# Nanobody design against a Bacillales PC4 domain protein

The target is a transcriptional coactivator p15 (PC4) C-terminal domain-containing protein from Bacillales.

Target sequence: MEQLLKEMLSPSNQYKVQIIKRKDGLYTTEVYMWQEDSGYEYWSPIKKGLTLIETEESAVILAIEHLREYSGEIINL

Starting nanobody, numbered sequentially along the chain: EVQLVESGGGLVQAGGSLRLSCAASGFTFDDDLMGWYRQAPGKQRVVVASIWYFDNLAYSNSVKGRFTISRDNAKNTVYLQMNSLKPEDTAVYYCAKGSDYPNPPEEESYDYWGQGTQVTVSS

Folding the sequences together gives this model.
Amino acid sequence: MEQLLKEMLSPSNQYKVQIIKRKDGLYTTEVYMWQEDSGYEYWSPIKKGLTLIETEESAVILAIEHLREYSGEIINL
Amino acid sequence: EVQLVESGGGLVQAGGSLRLSCAASGFTFDDDLMGWYRQAPGKQRVVVASIWYFDNLAYSNSVKGRFTISRDNAKNTVYLQMNSLKPEDTAVYYCAKGSDYPNPPEEESYDYWGQGTQVTVSS
Repeated sequence: MEQLLKEMLSPSNQYKVQIIKRKDGLYTTEVYMWQEDSGYEYWSPIKKGLTLIETEESAVILAIEHLREYSGEIINL
Repeated sequence: EVQLVESGGGLVQAGGSLRLSCAASGFTFDDDLMGWYRQAPGKQRVVVASIWYFDNLAYSNSVKGRFTISRDNAKNTVYLQMNSLKPEDTAVYYCAKGSDYPNPPEEESYDYWGQGTQVTVSS
């Protein structure tokens, strides 16, 4: 069973990253952008590909890097 | 076999509240895509709310702030709390299940549908 370990929002609240513990015991991240279009509001997934990480500590570090990369925002954590 | 059974519909006065429930069976109720659709008389079926992968929520602007989707994985149940109901919310409400991540929410990502529950909002 996969588990959501942590969710972090970018300063503008327009981007977020989720850190997930996978069934195989490895970790991954998912990045979302807030969208308001076509009469709906929702979080749209924007990260492509699968990233596998061996430790929770490294997953947190990479999650911050992904949030910075995709949002283009200054992330001070 | 996947089954979705809606309940909680009925007749309610404008400004009132209802909570719809969707009991799911025939699969492991994890992080699957679940959604609530509605179809008013003479109109197309449209999504009003969905919940997927770790509570990534979506709402139609027509129900934003009034409706709340939620789920209880231990009970294999998805809920739609409907507050401040308006006559234009009158419709058959359907629970739906998919296995793909919709983007945007109105894409056809649902594989299974319930039979529907009628919600009627009177003045």

All structures and binding effects described here are computed predictions, and none has been measured.

Round 1. The binder mutation p.Tyr59Pro, in CDR2, decreases predicted affinity. Tyr59 pairs its backbone with that of target Glu41, whereas the variant cannot be placed reliably on the target. Proline lacks an amide hydrogen and restricts the backbone, which probably disrupts this pairing. The starting sequence remains the working design.

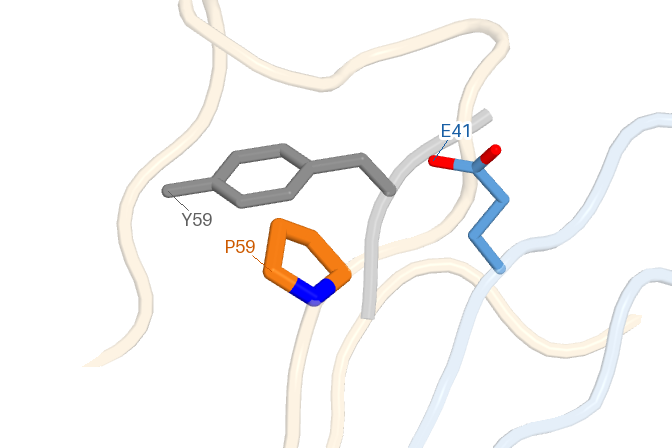
Binder p.Tyr59Pro beside target Glu41, with the old side chain in gray, the new one in orange and the target in blue. The close-ups each come from a single predicted structure, whose polar contacts are dashed; the text follows the consensus of the predictions, so the two can differ.

Round 2. In CDR3, p.Asn103Asp is predicted to be tolerated, with no clear change. Both side chains hydrogen-bond to target Ser44, and their similar shape may make them interchangeable here. The mutation is not kept.

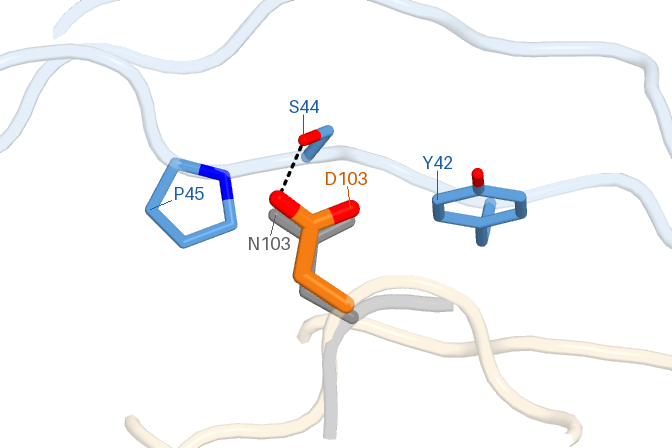
Binder p.Asn103Asp with target Tyr42, Ser44 and Pro45.

Round 3. The CDR2 pair p.Phe54Asn + p.Asn56Tyr is inferior by the score and is dropped. Phe54 lies against target Glu2, Gln3, Leu4 and Ile20, while Asn56 hydrogen-bonds to target Lys16 and Tyr32. The variant has no dependable binding pose. Lost hydrophobic cover or crowding at the polar site could each be responsible.

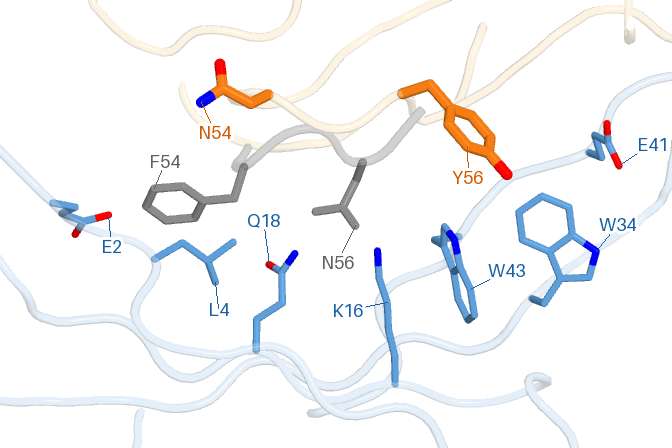
Binder p.Phe54Asn + p.Asn56Tyr, overlaid on the earlier design's pose, with target residues including Glu2, Leu4, Lys16 and Gln18.

Round 4. With p.Asp30Gly in CDR1, predicted affinity is essentially unchanged. Neither residue makes a consistent contact with the target, which may explain why the side chain matters little. Asp30 stays.

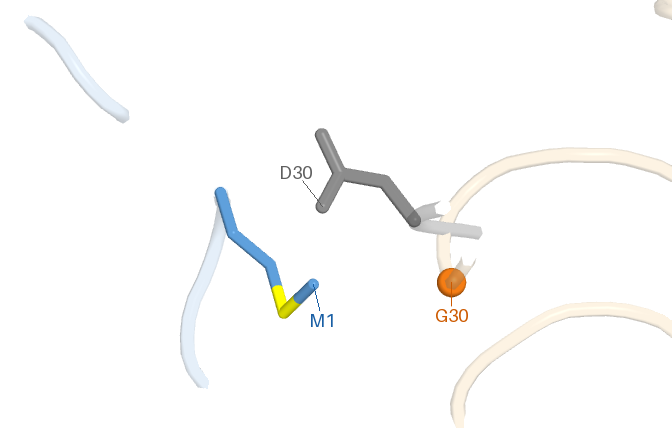
Binder p.Asp30Gly with target Met1.

Round 5. Combining p.Tyr53Asn + p.Pro105Leu, in CDR2 and CDR3, is predicted to be damaging. Tyr53 hydrogen-bonds to target Glu2 and touches target Ile20, and Pro105 rests against target Tyr40 and Tyr42. The model finds no convincing placement for the variant, and the two effects cannot be separated. Neither mutation is retained.

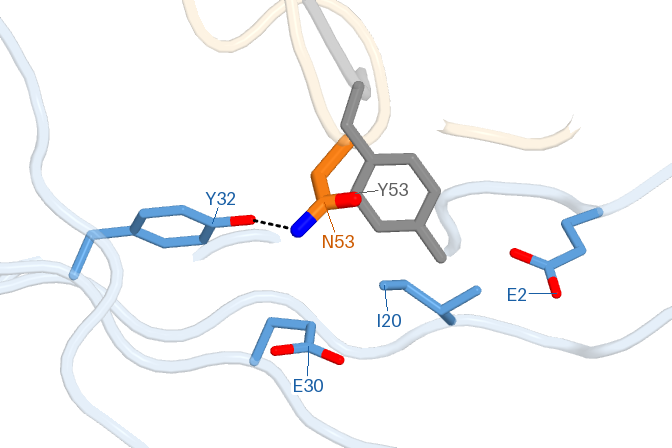
Binder p.Tyr53Asn with target Glu2, Ile20, Glu30 and Tyr32.

Round 6. With p.Trp52Tyr + p.Tyr59Leu, both in CDR2, the modelled interface improves. Trp52 has no lasting contact, and Tyr52 only grazes target Tyr32. Leu59 preserves the backbone pairing with target Glu41, and binder Leu57 gains a similar pairing with target Trp43. The smaller side chains may let CDR2 settle along the target strand, though neither can be credited alone. Both enter the working design.

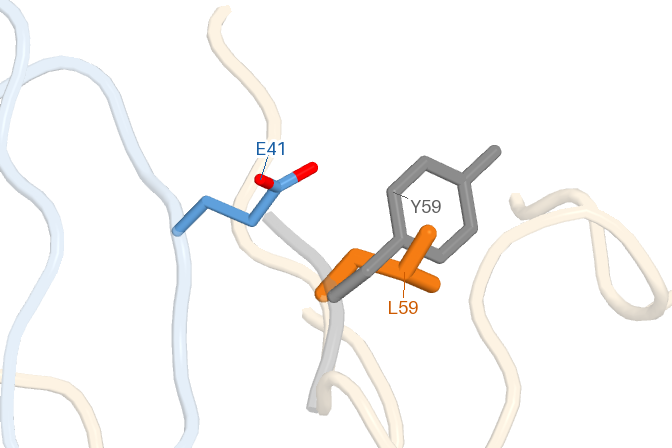
Binder p.Tyr59Leu with target Glu41.

Round 7. The CDR1 mutation p.Asp31Phe increases predicted affinity and is carried forward. Asp31 has no stable contact in the working design, and in the starting model it sits near the like charge of target Glu2. Phe31 packs against that glutamate, plausibly replacing repulsion with contact between a ring and the glutamate's carbon chain.

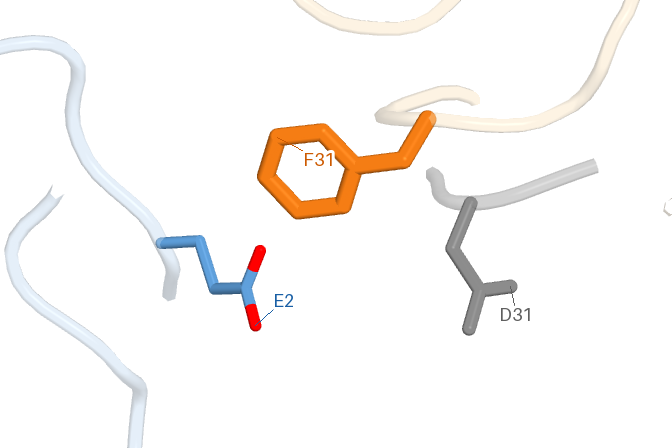
Binder p.Asp31Phe with target Glu2.

Round 8. In CDR3, p.Pro104Phe is predicted to be severely damaging. Pro104 sits against target Tyr42, and the variant yields no trustworthy pose. The compact, rigid proline may hold a loop shape that phenylalanine supports less well. The working design is unchanged.

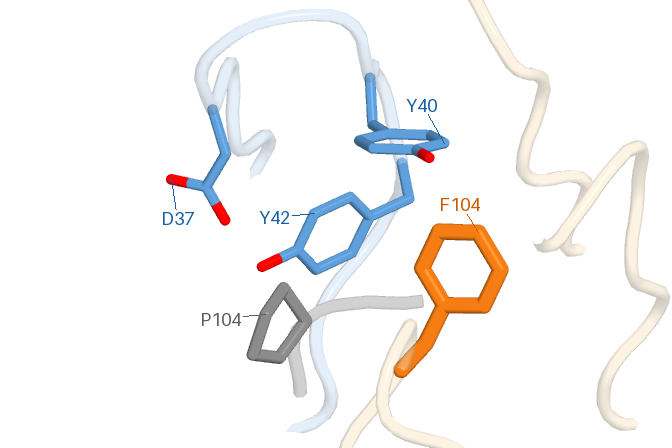
Binder p.Pro104Phe with target Asp37, Tyr40 and Tyr42.

Round 9. The pair p.Phe31Ala + p.Glu106Ile, in CDR1 and CDR3, is far inferior by the score and is discarded. Beforehand, Phe31 contacts target Glu2 and Glu106 contacts target Tyr40; afterwards, the binder's position is uncertain. Losing the ring may contribute, as may placing a branched hydrophobic residue in CDR3.

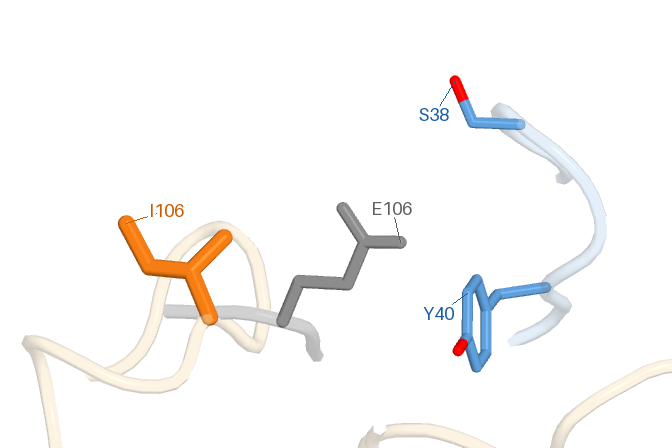
Binder p.Glu106Ile with target Ser38 and Tyr40.

Round 10. With p.Phe54Leu + p.Leu59Glu in CDR2, predicted affinity decreases sharply. No reliable complex emerges to compare with the old contacts. Leucine may cover target Leu4 and Ile20 less fully than Phe54 does, and Glu59 would put a negative charge where the binder pairs with target Glu41. Both mutations are set aside.

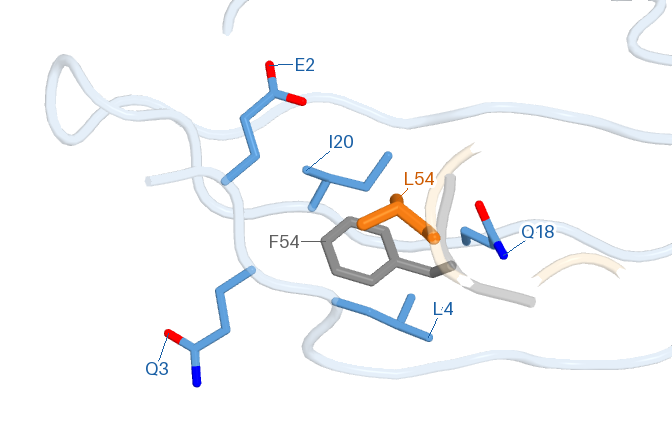
Binder p.Phe54Leu with target Glu2, Gln3, Leu4, Gln18 and Ile20.

Round 11. The adjacent CDR2 mutations p.Tyr53Gln + p.Phe54Arg are predicted to be highly damaging and are not adopted. Both original rings touch target Ile20, and Phe54 also covers target Leu4. The variant's pose is unresolved. A charged arginine seems poorly suited to this hydrophobic patch, although its effect is not isolated.

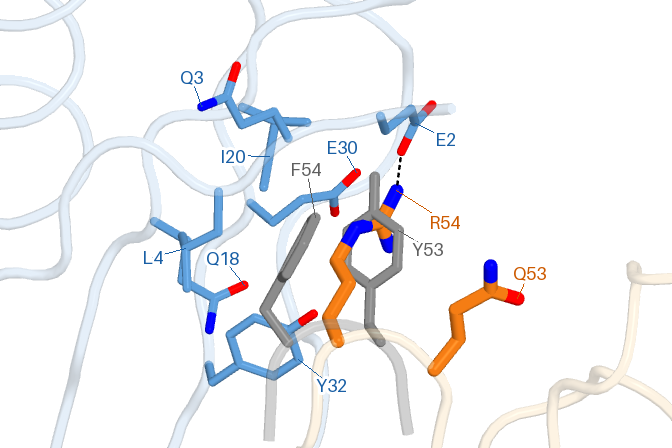
Binder p.Tyr53Gln + p.Phe54Arg with target residues including Glu2, Leu4, Ile20 and Glu30.

Round 12. Under p.Phe54Ile + p.Asn103Phe, in CDR2 and CDR3, the modelled interface deteriorates markedly. Ile54 keeps most contacts of Phe54 but loses target Gln3. Asn103 has no steady partner at this stage, whereas Phe103 reaches target Tyr42 and Pro45, and binder Tyr52 gains a hydrogen bond to the backbone of target Trp43. However, binder Leu57 loses its pairing with that residue, and framework Val47 and Ser60 lose a hydrogen bond and packing, respectively, with target Tyr40. The new contacts may come at the expense of alignment along the strand. The working design stands.

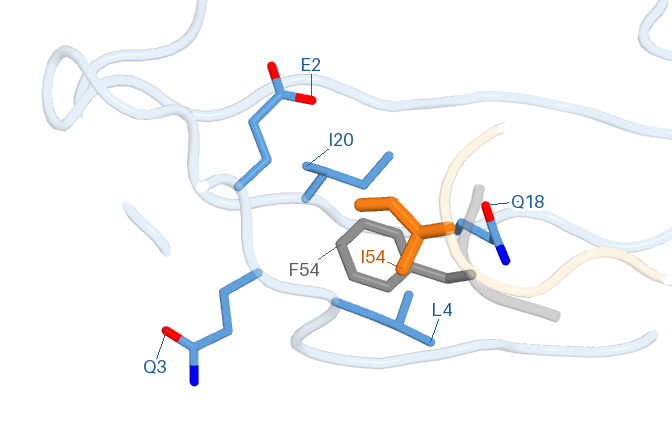
Binder p.Phe54Ile with target Glu2, Gln3, Leu4, Gln18 and Ile20.

Round 13. The combination p.Leu59His + p.Glu106Arg, in CDR2 and CDR3, greatly decreases predicted affinity and is rejected. Leu59 and Glu106 meet the neighbouring target residues Glu41 and Tyr40, respectively. Both mutations could disturb this stretch, but without a credible pose for the variant the cause remains open.

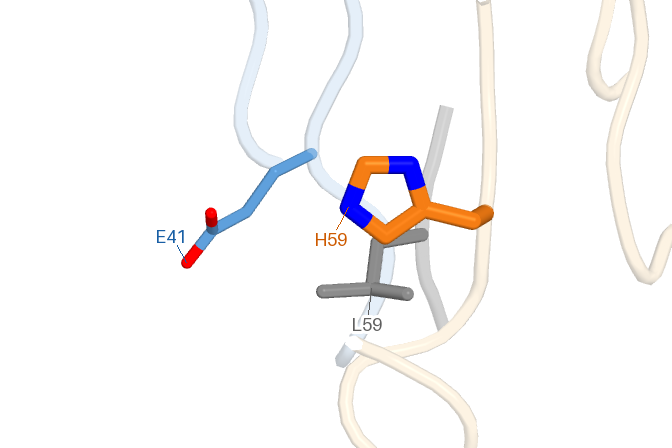
Binder p.Leu59His with target Glu41.

Round 14. The pair p.Tyr53Gly + p.Ser99Asn, in CDR2 and CDR3, is superior by the score and joins the working design. Gly53 gives up the tyrosine's hydrogen bond to target Glu2 and its packing against target Ile20 and Glu30. Binder position 99 makes no persistent contact before or after. The contacts do not explain the gain.

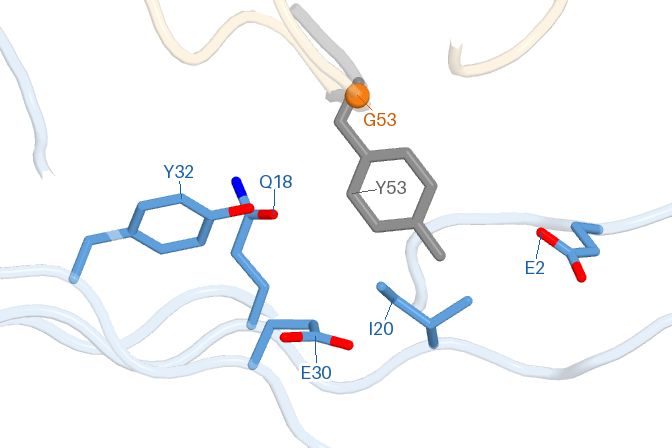
Binder p.Tyr53Gly with target Glu2, Gln18, Ile20, Glu30 and Tyr32.

Round 15. Introducing p.Ala58Gly + p.Tyr101Phe, in CDR2 and CDR3, is predicted to be advantageous. Tyr101 touches target Pro45 and hydrogen-bonds to its backbone; Phe101, lacking the hydroxyl, lies along target Pro45, Ile46, Lys47 and Lys48. Binder position 58 trades packing against target Tyr42 for a backbone hydrogen bond to target Tyr40. That tyrosine also gains hydrogen bonding with binder Ser50 and loses it with binder Val47, while binder Asn103 bonds to target Tyr42. Broader ring packing and a closer fit around glycine could both help, and both mutations are kept.

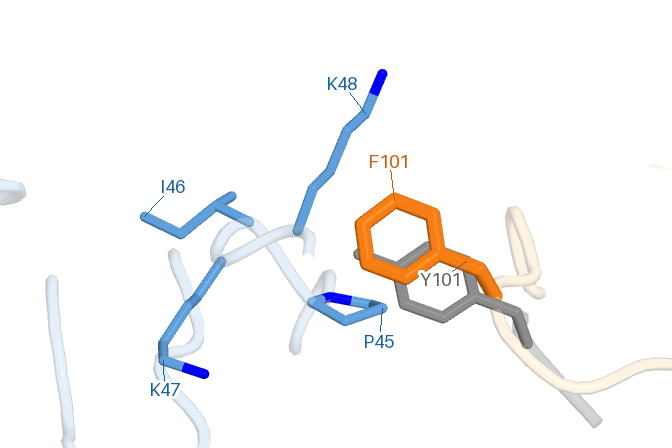
Binder p.Tyr101Phe with target Pro45, Ile46, Lys47 and Lys48.

Round 16. Applied to the updated working design, the CDR3 mutation p.Pro104Phe decreases predicted affinity. Phe104 retains the contact with target Tyr42 and adds target Pro45, but binder Phe31, Ser60 and Phe101 lose their packing against target Glu2, Tyr40 and Lys48, respectively. The larger ring seems to shift the binder enough to loosen other sites. Pro104 stays.

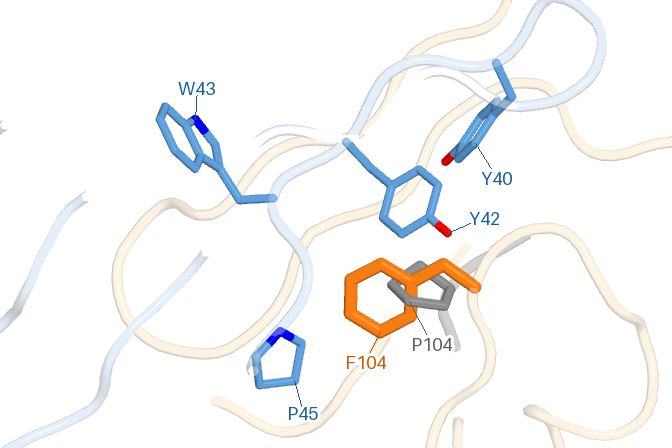
Binder p.Pro104Phe with target Tyr40, Tyr42, Trp43 and Pro45.

The best design overall comes from round 15 and carries p.Asp31Phe + p.Trp52Tyr + p.Tyr53Gly + p.Ala58Gly + p.Tyr59Leu + p.Ser99Asn + p.Tyr101Phe. It is far superior to the start by the score, and its interface is predicted with moderate confidence.

Final sequence: EVQLVESGGGLVQAGGSLRLSCAASGFTFDFDLMGWYRQAPGKQRVVVASIYGFDNLGLSNSVKGRFTISRDNAKNTVYLQMNSLKPEDTAVYYCAKGNDFPNPPEEESYDYWGQGTQVTVSS

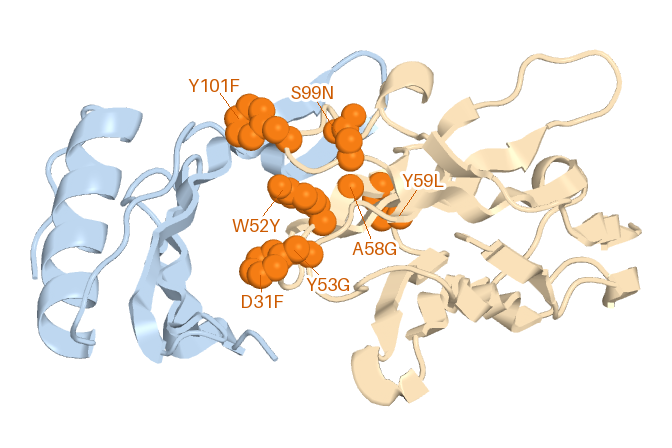
The final complex, with the target in pale blue, the binder in pale orange and side chains that differ from the start as orange spheres.

Against this target, the predictions favor a binder that pairs with the exposed backbone: binder Leu57, Leu59 and Asn61 bond to target Trp43, Glu41 and Gly39. Binder Lys64 adds a salt bridge to target Glu41, and the small Ser50 and Gly58 hydrogen-bond to target Tyr40. Compact prolines at binder positions 104 and 105 rest against target Tyr42, the latter also against Tyr40.

Around this core, the models favor phenylalanine at binder position 54 over target Leu4 and Ile20, at 31 beside target Glu2, and at 101 along target Pro45 to Lys48. The binder's polar Asn56 suits target Lys16, Gln18 and Tyr32. Binder Tyr52, Gly53, Gly58, Leu59, Asn99 and Phe101 are supported only as members of pairs.

The predictions argue against proline at binder position 59 and phenylalanine at 104. Every replacement of Phe54 or Glu106 also fares poorly, though always alongside another mutation. Added bulk that wins a local contact while loosening the rest of the modelled interface is best avoided.